User: The target is a DUF2492 family protein from Corallincola: MTSIHGHKVLELILSSAPNQSLTELRQLVINNFGADAIYHTCSESDMDLDSLLAFFVARGKVAGDDGALNVDETKICQHH

The starting antibody Fv is: VH: QVQLVQSGAEVKKPGSSVKVSCKASGGTFSSSDISWVRQAPGQGLEWMGGIIPDLGTTNYAQKFQGRVTITADESTSTAYMELSSLRSEDTAVYYCARADANRSVDVLDVWGQGTTVTVSS VL: QSVLTQPPSVSEAPRQRVTISCSGSSSNIGAFAANWYQQLPGKAPKLLIYYNNKRASGVSDRFSGSKSGTSASLAISGLQSEDEADYYCAAVDFRTRDAVFGGGTQLTVL

In silico complex, binder last:
């Protein structure tokens, strides 16, 4: 099983409809990468989707209220 | 190898303020978020707020909004929590705890030893 | 009232397995990962499990975590007297963006 880098998930979300709910984003990711996919970031491996999404929201990579979630392009790993 | 060392116990009168310090060593302070969590005698853990240097933000739990101020001094690797208008219900052990900036803010992997604050007349 | 609900206490015999539940909502456990902390008497809390099921550094493989829907579970196998402690679940609540803790569970090894 190939681990999927979190930035590919952010790219997917960015290229989709804006202002989604967290449930919609989860389903979008599952539809594209599968329910059993594993994820990684620069510093953490072997993440499930819920853990990846928690990280994105906690660090502002996905910002807004439920039903108004969008990728903050200024928070994508552009500087390391 | 990050360590957090807190200031010593305080005895305060109602209506006063307390400022607890939390000094980080053995790691990079700027890549760490600092949360403050308190625990009243015989009670559970209660998140008060935190400071997230990478986002330039400070977040406070609604219960403490207006009474708590959390700050950081990167030059000394020290975070501070100040709680004002103290009441007897604020008697608790106050912990600082850190999360690595590459993880969720609630992944508190290093904790200070705790600072006992007693509010009594 | 804690946002996350845990039983106040659980008990089990030495060498047996115990589980501790944590019931949340769609805005916290249902949205994000759960974490678990151990607090030995008189000590600061210690991270045990993060991101639902990952063990923190130095934590025995007798500890495991899982999540299903809006609930998380901590399992401790091969119970030892040294496991007597208070256990707390935690998550971020998406509505408030705060960290939230469960009310804690006191484990007794009988």
């Amino acid at each position: 099983m190939t681990s999927i880098h979190g930035h590919k998930v952010l790219e997917l979300i960015l290229s989709s409809a804006p202002n989604q709910s967290l449930t919609e984003l989860r389903q979008l990711v599952i539809n594209n990468f599968g329910a059993d996919a594993i994820y990684h970031t620069c510093s953490e491996s072997d993440m499930d989707l819920d853990s990846l999404l928690a990280f994105f929201v906690a660090r502002g990579k996905v910002a807004g209220d439920d039903g108004a979630l969008n990728v903050d392009e200024t928070k994508i790993c552009q500087h390391h | 190898q990050v360590q957090l060392v807190q200031s010593g116990a305080e005895v305060k009168k109602p209506g006063s303020s307390v400022k607890v310090s939390c000094k980080a060593s053995g790691g990079t302070f700027s890549s760490s978020d600092i949360s403050w969590v308190r625990q009243a005698p015989g009670q559970g853990l209660e998140w008060m707020g935190g400071i997230i240097p990478d986002l330039g933000t400070t977040n406070y739990a609604q219960k403490f909004q207006g009474r708590v101020t959390i700050t950081a001094d990167e030059s000394t690797s020290t975070a501070y929590m100040e709680l004002s208008s103290l009441r007897s219900e604020d008697t608790a052990v106050y912990y600082c705890a850190r999360a690595d900036a590459n993880r969720s803010v609630d992944v508190l992997d290093v904790w200070g030893q705790g600072t006992t604050v007693t509010v009594s007349s | 009232q804690s946002v996350l609900t845990q039983p106040p206490s659980v008990s089990e015999a030495p060498r047996q397995r115990v589980t501790i539940s944590c019931s949340g909502s769609s805005s916290n456990i249902g949205a994000f990962a759960a974490n678990w902390y151990q607090q030995l008497p008189g000590k600061a809390p210690k991270l045990l499990i993060y991101y639902n099921n990952k063990r923190a550094s130095g934590v025995s493989d007798r500890f495991s975590g899982s999540k299903s829907g809006t609930s998380a579970s901590l399992a401790i196998s091969g119970l030892q007297s040294e496991d007597e402690a208070d256990y707390y679940c935690a998550a971020v609540d998406f509505r408030t963006r705060d960290a939230v803790f469960g009310g804690g569970t006191q484990l007794t090894v009988l």

Where do they meet?

Expert: The heavy chain surrounds target Arg59, the light chain covers a hydrophobic patch around target Leu22 and Val57, and both reach target Glu44. All structures and binding effects here are computed, not measured. Numbering is sequential along each chain; H: and L: mark the antibody's heavy and light chains, and unprefixed residues are the target's.

User: What does the first step, H:D33H + H:S104P + L:F94G, do?

Expert: H:Asp33 forms a salt bridge with Arg59, H:Ser104 grazes the helix carrying it, and L:Phe94 rests against Leu22, Val57, Asp66 and Leu69. The variant scores below its parent, the best design so far, and has no reliable pose. Losing both a charge pair and aromatic packing may explain this.

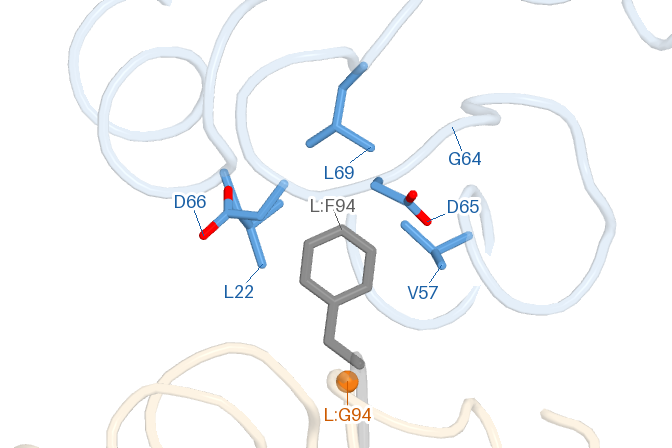
L:F94G, overlaid on the parent's pose near Leu22, Val57 and Leu69, with the old side chain gray, the new orange and the target blue. Here and below, any dashes link polar atoms that lie close in one sampled model; the text follows the consensus of the predictions, so the two can differ.

User: And L:V92L?

Expert: L:Val92 makes no steady target contact. The predicted effect is positive, and the change is kept. L:Leu92 and H:Val105 now both meet Ala58, so the longer side chain probably fills a gap.

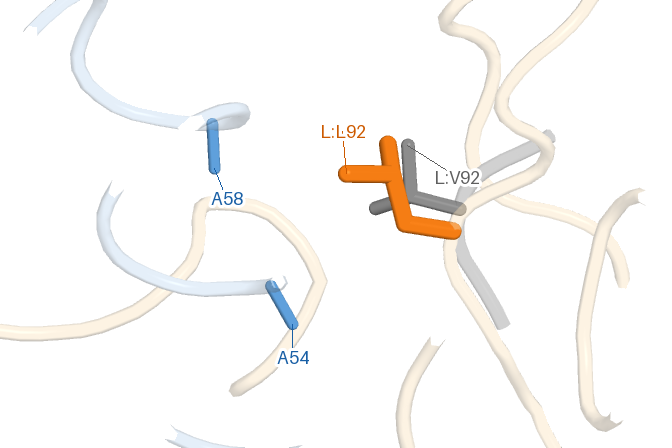
L:V92L beside Ala54 and Ala58.

User: What about H:R103K + L:F32T + L:Y50W?

Expert: H:Arg103 pairs with Glu44 and hydrogen-bonds through its backbone to Arg59. L:Phe32 covers Leu22, Leu53, Ala54 and Val57, while L:Tyr50 hydrogen-bonds to Glu44. This comes out far behind in the prediction, without a dependable pose. Threonine may leave the hydrophobic patch uncovered, though no change is isolated.

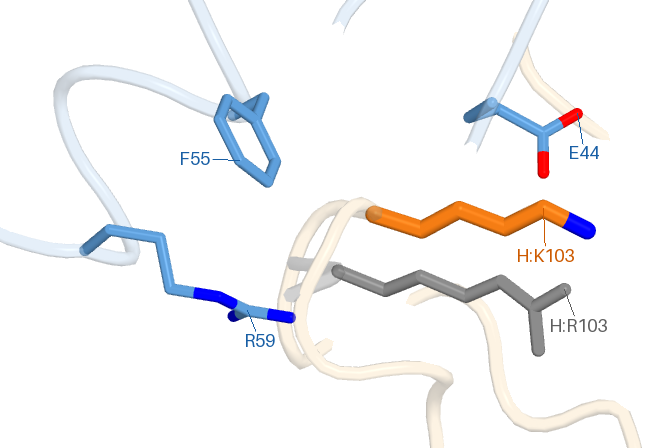
H:R103K with Glu44, Phe55 and Arg59.

User: How does H:N102L + L:A33L + L:Y51F fare?

Expert: H:Asn102 touches Ser43, L:Ala33 touches Ser51, and L:Tyr51 lies against Glu44, Met47 and Ser51. The combination is expected to reduce affinity sharply, and its placement is uncertain. Crowding near Ser51 or the loss of polar groups could be responsible.

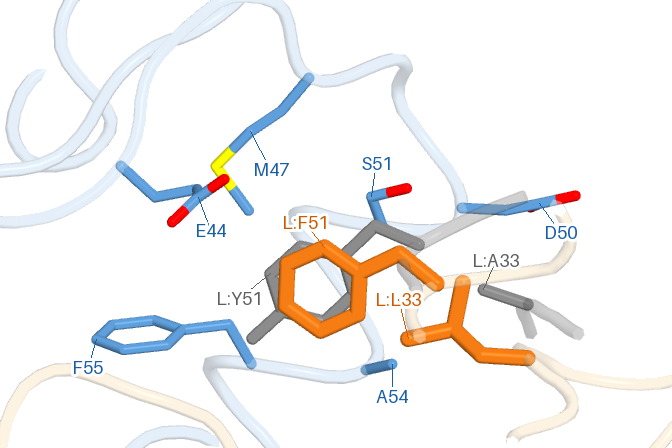
L:Y51F and L:A33L near Glu44, Met47 and Ser51.

User: And H:V105S + L:A56P + L:D93E?

Expert: H:Val105 leans on Ala58 and Arg59; L:Ala56 and L:Asp93 have no steady contacts. The variant scores far above the parent and replaces it. H:Ser105 only brushes the target, while H:Ser104 settles against Ala54 and L:Arg97 against Val57. The loops may seat better, but these contacts do not reveal which change matters.

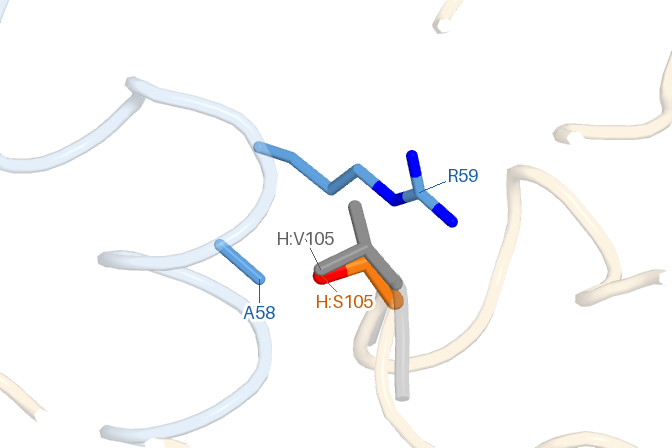
H:V105S beside Ala58 and Arg59.

User: What happens with H:L55E + H:A101N + L:R97Y?

Expert: H:Leu55 grazes Arg59 and Lys75, and the H:Ala101 backbone hydrogen-bonds to Arg59. L:Arg97 touches Val57 and hydrogen-bonds to the Gly64 backbone. The predicted effect is strongly negative. No reliable pose emerges, so losing arginine's hydrogen bond is only a possible cause.

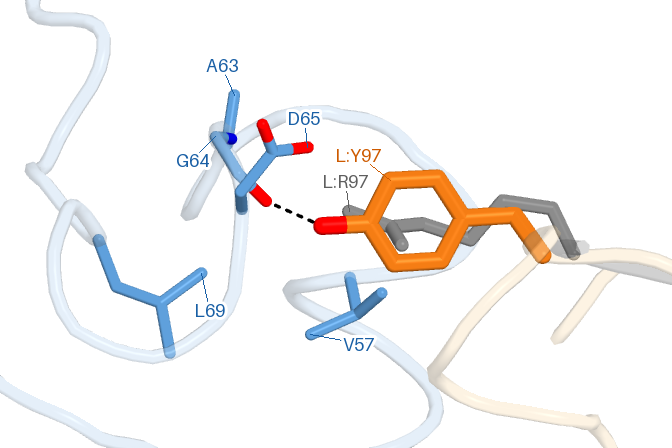
L:R97Y near Val57 and Gly64.

User: And H:D33S + L:K54Q + L:R97Y?

Expert: H:Asp33 pairs with Arg59, L:Lys54 engages Glu44 and the Ser45 backbone, and L:Arg97 meets Val57 and Gly64. This scores far below the parent and cannot be placed with confidence. Removing two salt bridges plausibly contributes.

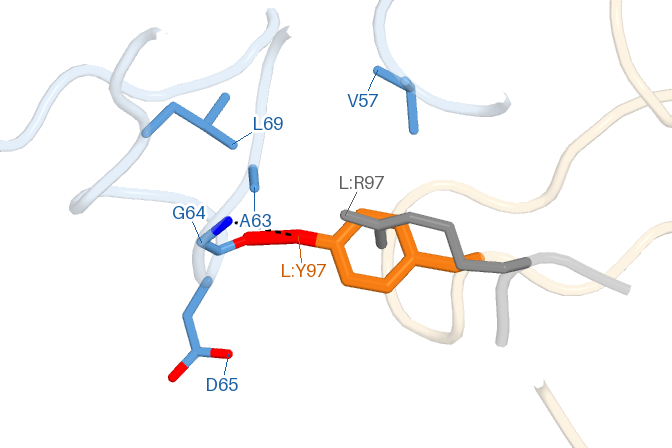
L:R97Y with Val57, Gly64 and Asp65.

User: What does H:P53L do?

Expert: H:Pro53 has no steady target contact. Leucine comes out behind in the prediction. It makes none either, so contacts offer no explanation; proline may support the shape of CDR-H2.

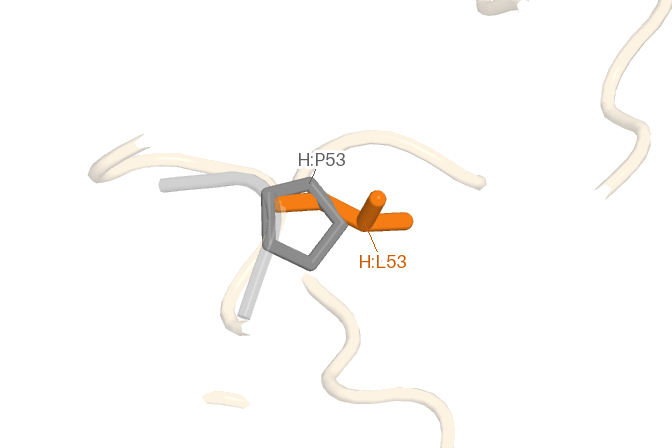
H:P53L, with no target residue close enough to draw.

User: How about H:L55F + H:S105T + L:A31F?

Expert: H:Leu55 and H:Ser105 lightly touch Arg59, and the L:Ala31 backbone hydrogen-bonds to Arg26. The step is expected to reduce affinity greatly. H:Thr105 presses on Ala58 and Arg59, L:Phe31 adds Leu22, and H:Phe55 has no steady contact. Despite the added packing, the larger residues may fit less comfortably.

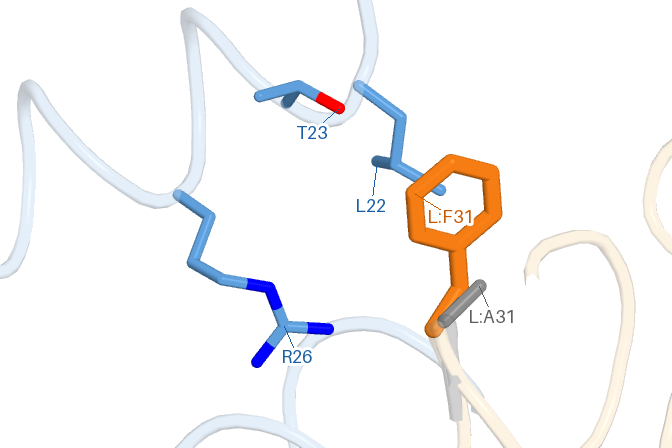
L:A31F near Leu22, Thr23 and Arg26.

User: And H:S104P alone?

Expert: H:Ser104 sits against Ala54. Proline comes out far behind in the prediction. It adds contact with Phe55, but L:Tyr50 loses Glu44, which hydrogen-bonds to L:Tyr51 instead. The rigid ring, lacking a backbone NH, probably disturbs the fit of CDR-H3.

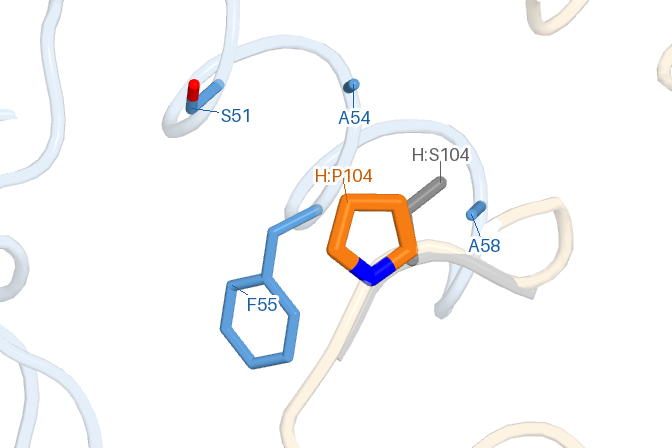
H:S104P beside Ala54 and Phe55.

User: What about H:S104K?

Expert: This replaces the same serine against Ala54. The predicted effect is strongly negative, with no trustworthy pose. Lysine is probably too long to fit so near the helix.

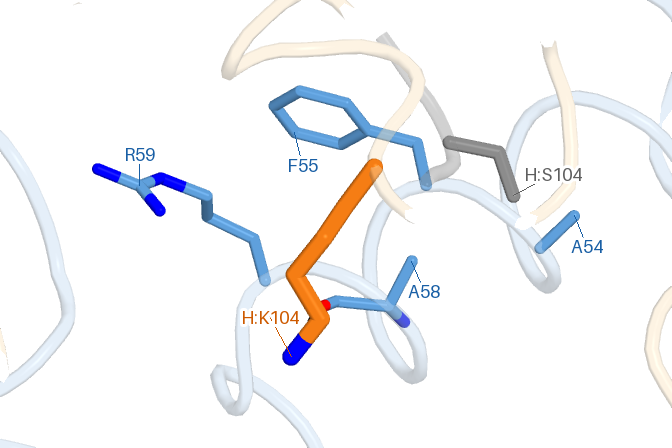
H:S104K with Ala54, Phe55, Ala58 and Arg59.

User: How does H:A101L + H:N102R + L:R97F fare?

Expert: The H:Ala101 backbone bonds to Arg59, H:Asn102 touches Ser43, and L:Arg97 meets Val57 and Gly64. The variant scores below the parent. H:Leu101 adds packing against Arg59, and H:Arg102 reaches Ser43 and His80. However, the Gly64 bond disappears, L:Leu92 leaves Ala58 and L:Phe94 leaves Val57, perhaps outweighing those gains.

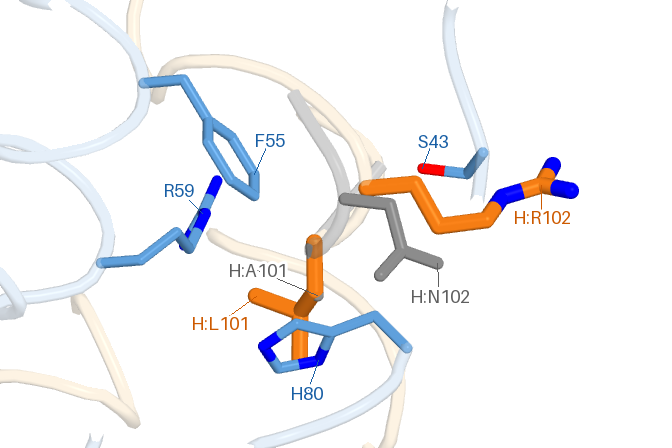
H:N102R and H:A101L near Ser43, Arg59 and His80.

User: And H:N102R + L:A31V + L:D98G?

Expert: H:Asn102 touches Ser43, the L:Ala31 backbone bonds to Arg26, and L:Asp98 has no steady contact. This step is expected to enhance affinity and becomes the parent. L:Val31 meets Leu22, and new hydrogen bonds involving backbone atoms link H:Arg102 to Ser43, H:Ser104 to Ala54, L:Gly30 to Arg26 and L:Ala33 to Asp50. These may outweigh some lost packing elsewhere, though no single change can be credited.

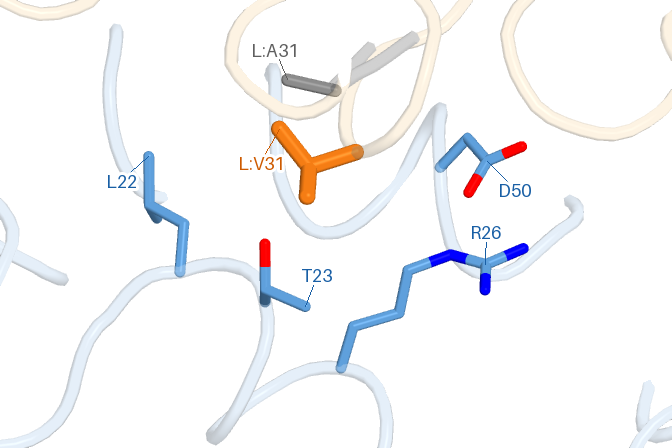
L:A31V near Leu22, Arg26 and Asp50.

User: What does L:L92F do?

Expert: In this parent, L:Leu92 lies against Ala54 and Val57. Phenylalanine scores far below it. The ring contacts Val57 and Ala58, and the hydrogen bonds from H:Ser104, L:Gly30 and L:Ala33 vanish, suggesting that its bulk shifts the interface.

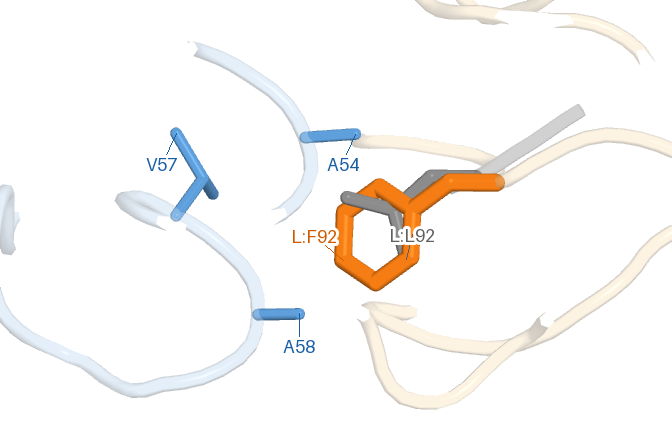
L:L92F with Ala54, Val57 and Ala58.

User: And H:D33N?

Expert: H:Asp33 still forms its salt bridge with Arg59. The predicted effect is negative. Neutral H:Asn33 only brushes Arg59, which pairs with H:Asp54 instead, apparently an incomplete substitute.

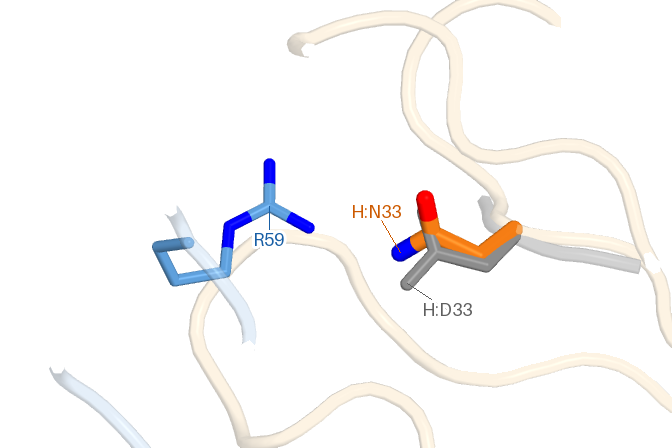
H:D33N beside Arg59.

User: Which design is best overall?

Expert: The one carrying H:N102R + H:V105S + L:A31V + L:A56P + L:V92L + L:D93E + L:D98G scores far above the start, with a confidently predicted interface.

Its sequence is: VH: QVQLVQSGAEVKKPGSSVKVSCKASGGTFSSSDISWVRQAPGQGLEWMGGIIPDLGTTNYAQKFQGRVTITADESTSTAYMELSSLRSEDTAVYYCARADARRSSDVLDVWGQGTTVTVSS VL: QSVLTQPPSVSEAPRQRVTISCSGSSSNIGVFAANWYQQLPGKAPKLLIYYNNKRPSGVSDRFSGSKSGTSASLAISGLQSEDEADYYCAALEFRTRGAVFGGGTQLTVL

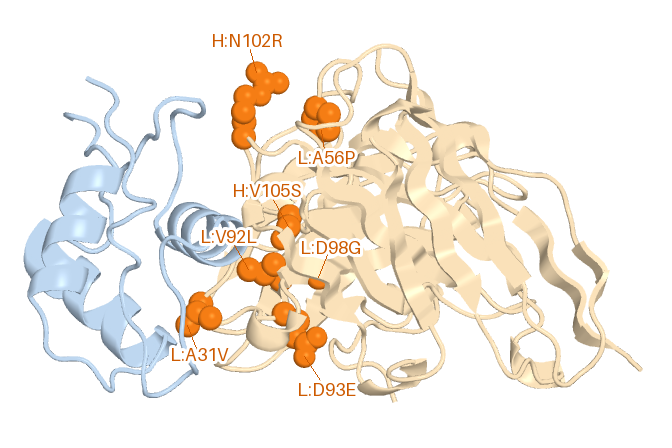
The final complex, with the target pale blue, the binder pale orange and side chains that differ from the start as orange spheres.

User: What does this target want from a binder?

Expert: The predictions favor complementary charges around a hydrophobic patch. Arg59 takes an acidic side chain, H:Asp33, plus backbone hydrogen bonds from CDR-H3. Glu44 pairs with H:Arg103 and L:Lys54, and Asp50 with L:Lys67. Aromatic L:Phe32 and L:Phe94 cover Leu22 and Val57, although neither is changed alone.

Against the helix, size appears decisive: L:Leu92 beats both smaller valine and larger phenylalanine, and small H:Ser104 beats proline and lysine. H:Ser105 and L:Val31 are favored only as parts of combinations. The predictions argue against neutralizing H:Asp33, crowding the helix, or assuming that a residue without target contacts, such as H:Pro53, is free to change.